# Fitting a nanobody to a helical patch, swap by swap

The surface this nanobody covered was mostly helical, a patch of phenylalanine and leucine side chains with polar and charged neighbors. It belonged to a bacterial target, the large polyvalent protein-associated domain-containing protein.

Target sequence: MDEIFHKTFTFAKQLAKGFYFGVWAKSPPQCPAFGGEVVHITREGWEHIIDDTARTRNDVLGRLFTLERAKKLLEEAAAFQDHRERTDLPQKVEYWMFEAVVAEVKIRVVVRSIAGGQKHFLSVVKKGTIEKELV

Starting nanobody: QVQLVESGGGLVQAGGSLRLSCAASGITVNNYAMGWYRQAPGKERELVAGILPFSDSGYYADSVKGRFTISRDNAKNTVYLQMNSLKPEDTAVYYCAAVNTDRDGYLYWGQGTQVTVSS

Here is the predicted structure of the unmutated complex.
Amino acid sequence: MDEIFHKTFTFAKQLAKGFYFGVWAKSPPQCPAFGGEVVHITREGWEHIIDDTARTRNDVLGRLFTLERAKKLLEEAAAFQDHRERTDLPQKVEYWMFEAVVAEVKIRVVVRSIAGGQKHFLSVVKKGTIEKELV
Amino acid sequence: QVQLVESGGGLVQAGGSLRLSCAASGITVNNYAMGWYRQAPGKERELVAGILPFSDSGYYADSVKGRFTISRDNAKNTVYLQMNSLKPEDTAVYYCAAVNTDRDGYLYWGQGTQVTVSS
């Protein structure tokens, strides 16, 4: 059981890493909600997605499996749903939250900016899905 | 009840092509990470190709890169492996798999289809 799960987790990370750095980072989204401004796809965002110190490995897998939906959301979103600032840090940190249904799955994407700098993808999480039982 | 049913295996001469199919029921293939694994006699089962949910892009083992293509047909709820330029070392039982994130990454497996490549 642990061996099968480890192989599955390794497989998923390899696929997602290839997409993240090999496809998405090379063609980052020009997000309409930000007036066409580029949202950068960075190593920090990758490390945040795969961080399992506060998440289960299943939660990490679910996030990895949602990355391509996050790409489509950021390419097409006309608006974000929430915007927050952290004022308790030495530098200004801003977050923008997007929620949308992409191909039958409701997802939440977070974009971050530090010190008024470039926006970057920080996280995605699956919020719900509608699946029909197939005959 | 999840079922994955492979088909399209057979005997082919080196340099030939085969297309494997994996028809799924009980899951929607676009919502799952799907993979093709193979197992030659006396060897461990190895990942050959995989595709993430909602993706048109596949991952490939180095040994098959450039020769094999994984794809998904959502209307038929089917995953394919197009195998070109086949070599005798591609001889194996090929398995379709789907990753279930609700059960700690448990894999649903098909029964397998034999591919035999003669020199």

All structures and binding outcomes here were computed, not measured. Residues are numbered sequentially along each chain, without an antibody numbering scheme. Every swap was made in the nanobody, whose three binding loops are CDR1, CDR2 and CDR3, and each variant was built on the running best and compared with it.

## 1. Threonine 101 to serine

Swapping threonine 101 to serine in CDR3 was predicted to strengthen binding greatly. Threonine had rested against the target's Leu61 and Phe65. Serine, one methyl group smaller, kept the Leu61 contact, left Phe65 and made a backbone hydrogen bond to target Asn58. The smaller side chain may have let the loop settle more comfortably. This variant became the running best.

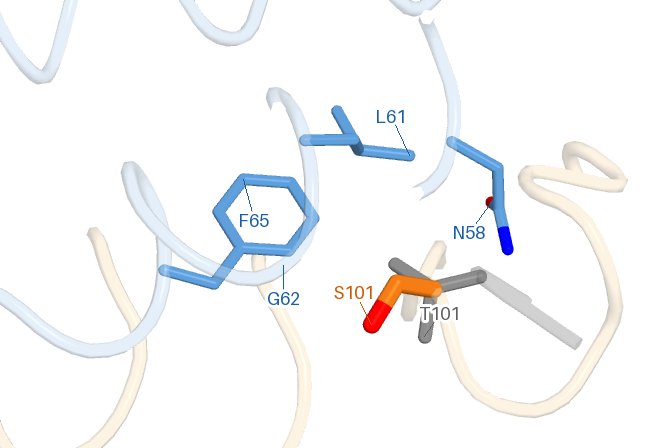
Threonine 101 to serine, with the old side chain gray, the new one orange, and target Asn58, Leu61, Gly62 and Phe65 blue. The close-ups each come from a single predicted structure, whose polar contacts are dashed; only those that persist from model to model count as bonds in the text.

## 2. Phenylalanine 54 to alanine, asparagine 100 to serine

The computed consequence of swapping phenylalanine 54 to alanine and asparagine 100 to serine was weaker binding. In CDR2, the ring had touched target Glu68, Arg69, Lys72, Val102 and Ala103, whereas alanine reached only Arg69. In CDR3, position 100 lost a faint contact with target Lys126. Either swap could have been responsible, and the variant was set aside.

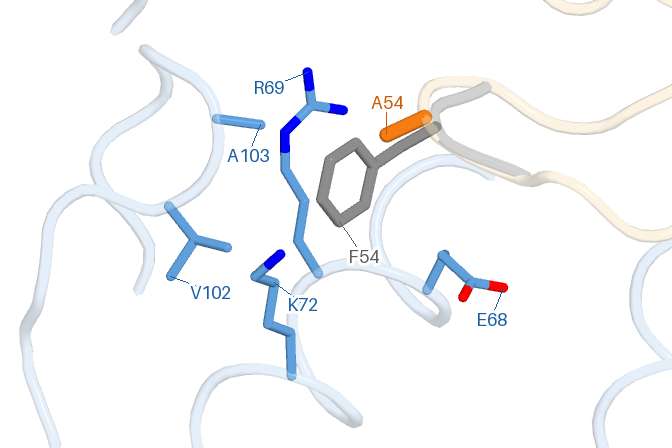
Phenylalanine 54 to alanine, beside target Glu68, Arg69, Lys72, Val102 and Ala103.

## 3. Asparagine 31 to serine, serine 55 to aspartate

With asparagine 31 changed to serine and serine 55 to aspartate, recognition of the target was expected to deteriorate sharply. Asn31 in CDR1 had hydrogen-bonded to target Arg69, and Ser55 in CDR2 to target Glu68. The variant could not be placed reliably, so its contacts were unknown. Repulsion between the new aspartate and the negative Glu68 was a plausible cause, though untested alone. Neither swap was kept.

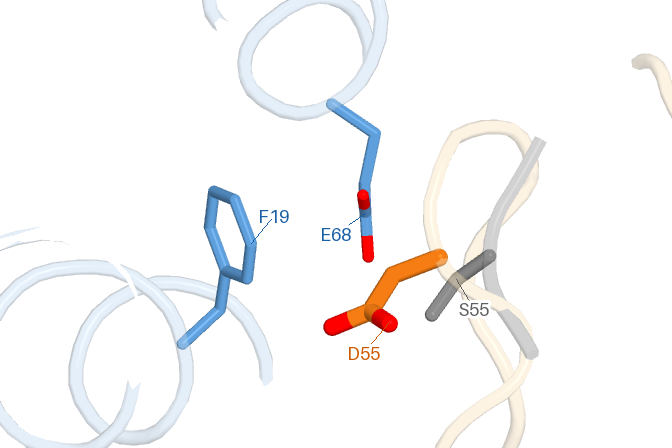
Serine 55 to aspartate, laid onto the earlier design's pose near target Phe19 and Glu68.

## 4. Aspartate 104 to asparagine, glycine 105 to aspartate

Swapping aspartate 104 to asparagine and glycine 105 to aspartate was predicted to weaken binding greatly. In CDR3, Asp104 had only grazed the target, but the Gly105 backbone had hydrogen-bonded to target Thr8 and Asn58. Afterward, neither position held a consistent contact. Glycine allows backbone shapes that other residues resist, so losing it may have distorted the loop. Both swaps were dropped.

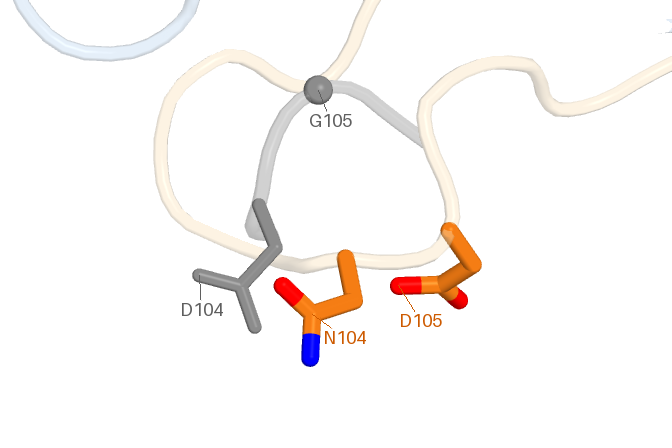
Aspartate 104 to asparagine and glycine 105 to aspartate, with the old binder laid onto the new pose.

## 5. Asparagine 100 to serine

The modelled consequence of swapping asparagine 100 to serine alone was weaker binding. Asparagine had brushed target Phe65 and Lys126, while serine brushed Leu61 and Phe65. Next door, the nanobody's Ser101 traded its bond to target Asn58 for contact with Phe65, and its Phe54 lost touch with target Val102. The cost may therefore have been indirect. The running best stood.

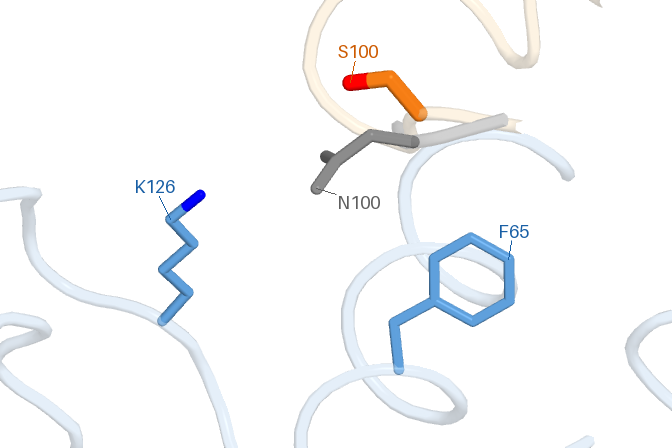
Asparagine 100 to serine, near target Phe65 and Lys126.

## 6. Serine 101 to methionine

With serine 101 changed to methionine, predicted recognition deteriorated sharply. Like the original threonine, methionine lay against target Leu61 and Phe65 and lacked the backbone bond to Asn58. New packing between nanobody Asp104 and target Asn58 did not compensate. This spot seemed to suit a small residue despite its hydrophobic surroundings, and serine stayed.

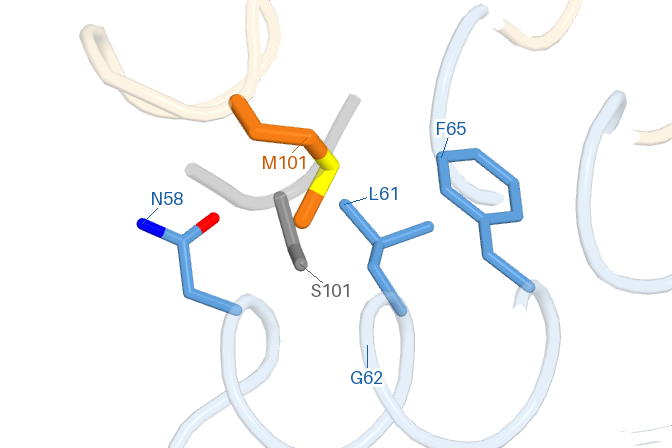
Serine 101 to methionine, beside target Asn58, Leu61, Gly62 and Phe65.

## 7. Tyrosine 32 to phenylalanine, valine 99 to alanine

Swapping tyrosine 32 to phenylalanine and valine 99 to alanine was predicted to strengthen binding. Without its hydroxyl, position 32 in CDR1 lost a hydrogen bond to target Glu133. In CDR3, alanine kept valine's contacts with target Phe11 and Phe65 but gave up Thr8.

Elsewhere, hydrogen bonds to target Arg69 and Asn58 disappeared, while nanobody Leu107 settled against target Lys7 and Phe11. That new packing may have outweighed the lost bonds, though neither swap could be credited alone. Both entered the running best.

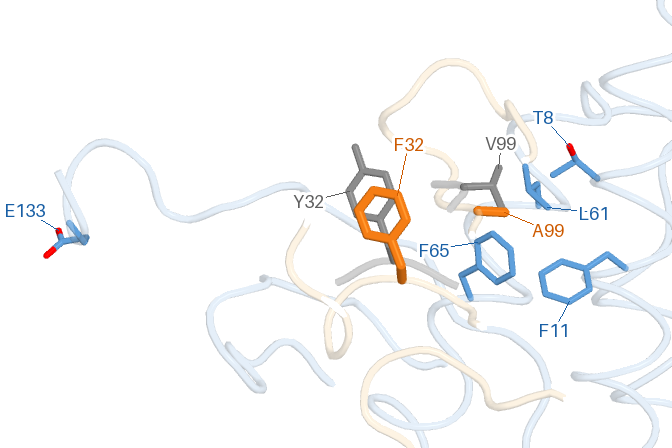
Valine 99 to alanine and tyrosine 32 to phenylalanine, with target Thr8, Phe11, Leu61, Phe65 and Glu133.

## 8. Proline 53 to valine

The computed consequence of swapping proline 53 to valine was much weaker binding. Proline had sat against target Phe65. In the variant, CDR2 positions 53 to 55 made backbone hydrogen bonds to target Glu68, but Ser55 lost its original bond there, and the loop lost packing against target Ala16 and Lys72. Proline's rigid ring probably held a useful loop shape, and it was retained.

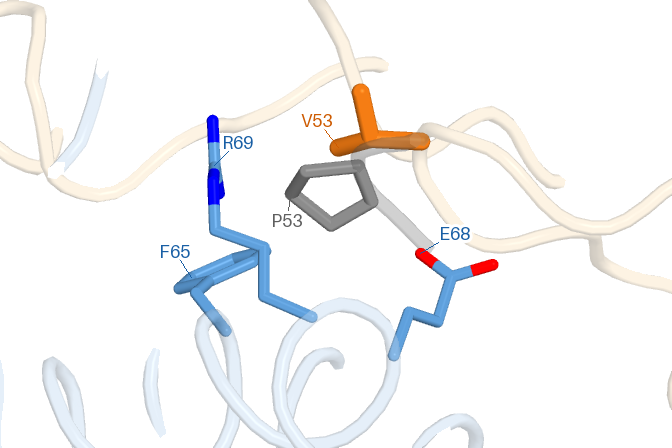
Proline 53 to valine, beside target Phe65, Glu68 and Arg69.

## 9. Leucine 52 to valine, proline 53 to asparagine

With leucine 52 changed to valine and proline 53 to asparagine, recognition was expected to deteriorate greatly. Leucine had spanned target Leu15, Ala16, Phe19 and Phe65, while the shorter valine touched Leu15 and Glu68. Asparagine hydrogen-bonded to the backbone of target Phe65, and nanobody Ala99 lost contact with that residue. A polar bond seemed a poor trade for hydrophobic packing. Neither swap was kept.

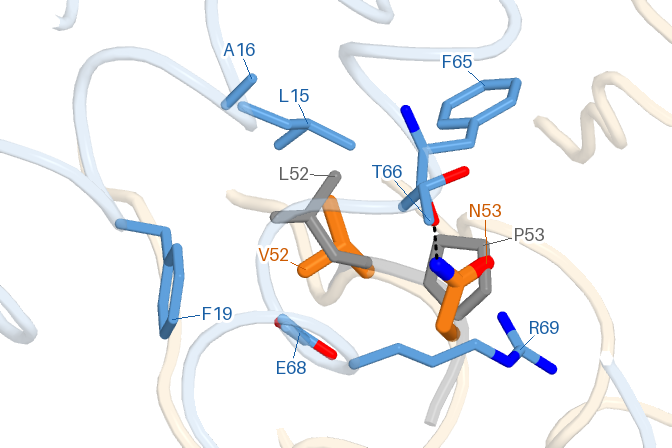
Leucine 52 to valine and proline 53 to asparagine, among target residues including Leu15, Phe19, Phe65 and Glu68.

## 10. Tyrosine 106 to isoleucine

Swapping tyrosine 106 to isoleucine was predicted to leave binding about unchanged. The CDR3 tyrosine had leaned on target Ile4, whereas isoleucine only skimmed Thr8. Nanobody Ser101 regained its backbone bond to target Asn58, perhaps offsetting the loss. The running best kept tyrosine.

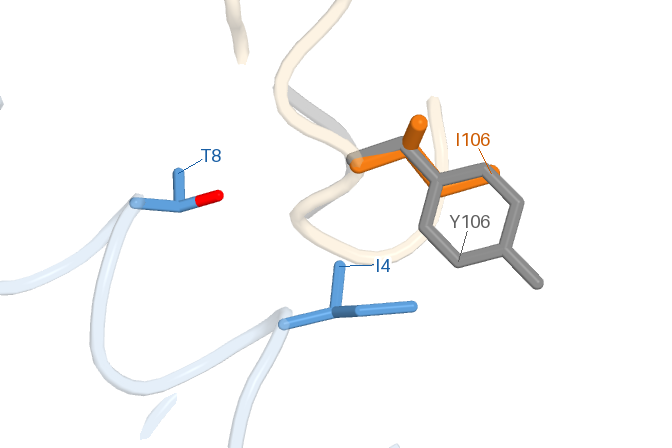
Tyrosine 106 to isoleucine, near target Ile4 and Thr8.

## 11. Phenylalanine 54 to alanine, asparagine 100 to serine

On the current running best, the modelled consequence of swapping phenylalanine 54 to alanine and asparagine 100 to serine was stronger binding. Of the ring's contacts, Ala54 again kept only target Arg69, but now it added a backbone hydrogen bond to Lys72. Ser100 lightly touched target Leu61 and Phe65, and nanobody Asn31 and Ser101 recovered their bonds to target Arg69 and Asn58.

The same pair had fared worse in variant 2. The nanobody had since acquired Phe32 and Ala99, which presumably altered how its loops could settle. Both swaps were carried forward.

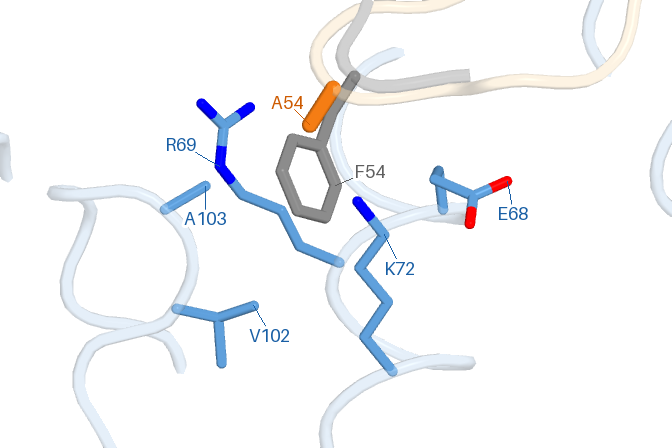
Phenylalanine 54 to alanine, with target Glu68, Arg69, Lys72, Val102 and Ala103.

## 12. Leucine 107 to proline

With leucine 107 changed to proline, predicted recognition fell steeply. Leucine had covered target Lys7 and Phe11, but proline met Ile4 instead, and nanobody Leu52 lost target Ala16. Proline's short reach and constrained backbone probably suited this end of CDR3 poorly. Leucine stayed.

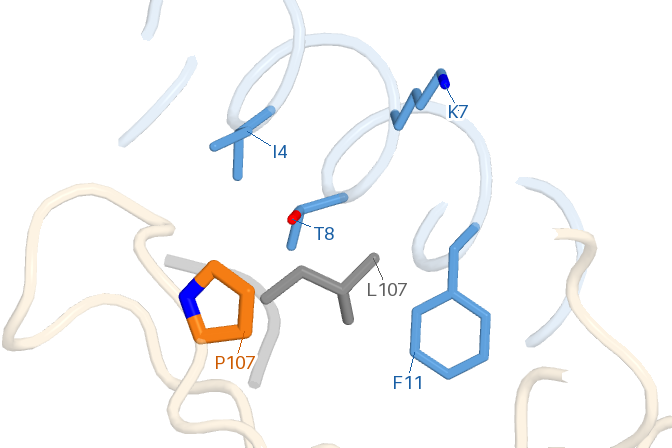
Leucine 107 to proline, beside target Ile4, Lys7, Thr8 and Phe11.

## 13. Aspartate 104 to serine

Swapping aspartate 104 to serine was predicted to leave binding much the same. Both residues made only glancing contact with target Phe5 and Asn58, suggesting that the negative charge contributed little. The swap was not adopted.

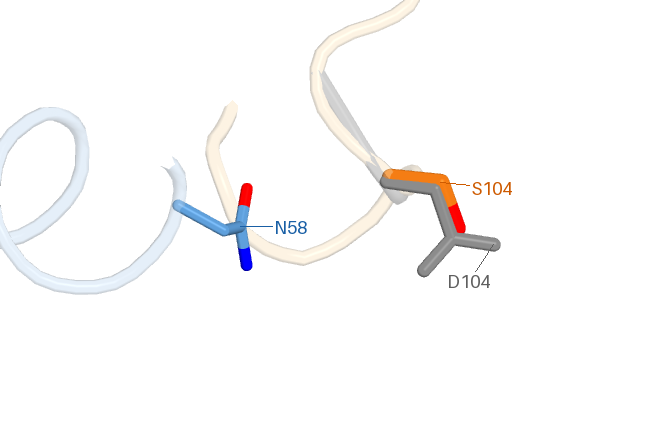
Aspartate 104 to serine, near target Asn58.

## 14. Leucine 52 to tryptophan, aspartate 104 to tryptophan

The computed consequence of swapping both leucine 52 and aspartate 104 to tryptophan was much weaker binding. Trp52 kept leucine's partners and added target Ala12 and Leu64, while Trp104 reached target Met1. However, nanobody Ala54 lost its hold on target Arg69 and Lys72, and nanobody Asn31 lost its bond to Arg69. The added bulk may have displaced these neighbors. Both swaps were dropped.

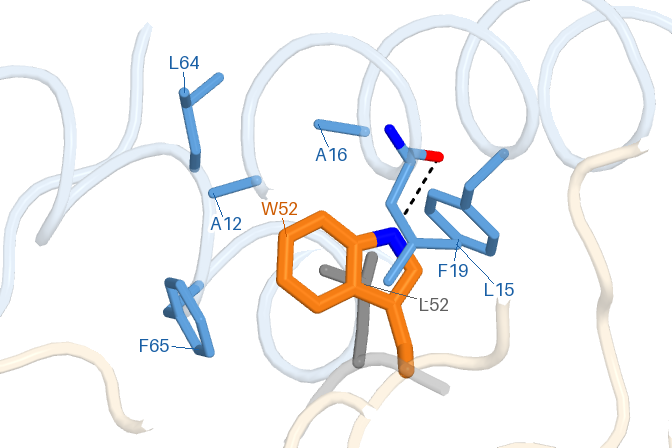
Leucine 52 to tryptophan, among target Ala12, Leu15, Ala16, Phe19, Leu64 and Phe65.

## 15. Aspartate 56 to glutamate, tyrosine 59 to phenylalanine

With aspartate 56 changed to glutamate and tyrosine 59 to phenylalanine in CDR2, recognition was expected to continue roughly unaltered. Position 56 lost a faint contact with target Glu68. The ring at 59 stayed on target Leu15 but traded Gln14 for Gly18 and Phe19. Nanobody Tyr37 gained a hydrogen bond to target Gln14, while some contacts with target Phe11, Phe65 and Arg69 slipped away. Gains and losses apparently balanced, and the running best stood.

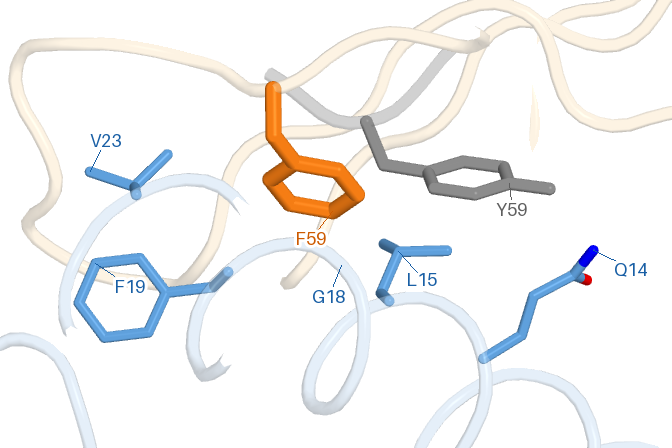
Tyrosine 59 to phenylalanine, beside target Gln14, Leu15, Gly18, Phe19 and Val23.

## What this target wanted

The best design was variant 11, predicted to bind far better than the start, with a confidently modelled interface. It carried tyrosine 32 to phenylalanine, phenylalanine 54 to alanine, valine 99 to alanine, asparagine 100 to serine and threonine 101 to serine.

Final nanobody: QVQLVESGGGLVQAGGSLRLSCAASGITVNNFAMGWYRQAPGKERELVAGILPASDSGYYADSVKGRFTISRDNAKNTVYLQMNSLKPEDTAVYYCAAASSDRDGYLYWGQGTQVTVSS

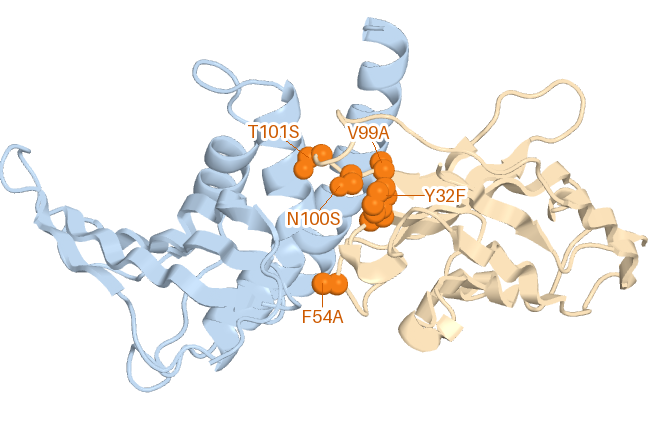
The final complex, with the target pale blue, the nanobody pale orange and side chains that differ from the start as orange spheres.

The predictions favored hydrophobic cover for target Phe11, Leu15 and Phe65. On the nanobody, leucine at 52, proline at 53, alanine at 99 and leucine at 107 supplied it, helped by Ala33, Tyr59 and the framework's Tyr37 and Leu47.

Around that core, they favored mostly small or polar residues. Nanobody Asn31 and Ser55 hydrogen-bonded to target Arg69 and Glu68, and nanobody Asp102 formed a salt bridge with target Lys126. Backbone bonds joined nanobody Ala54, Ser101 and Gly105 to target Lys72, Asn58 and Thr8, respectively. Serine at 101 was the only gain traced to a single swap, and Ala54 with Ser100 helped only once Phe32 and Ala99 were present. Positions 56, 59, 104 and 106 tolerated some change.

The predictions argued against bulk at 101, replacing proline at 53 and introducing it at 107. On evidence from paired swaps only, they also disfavored resizing Leu52 or placing aspartate at 55 or 105.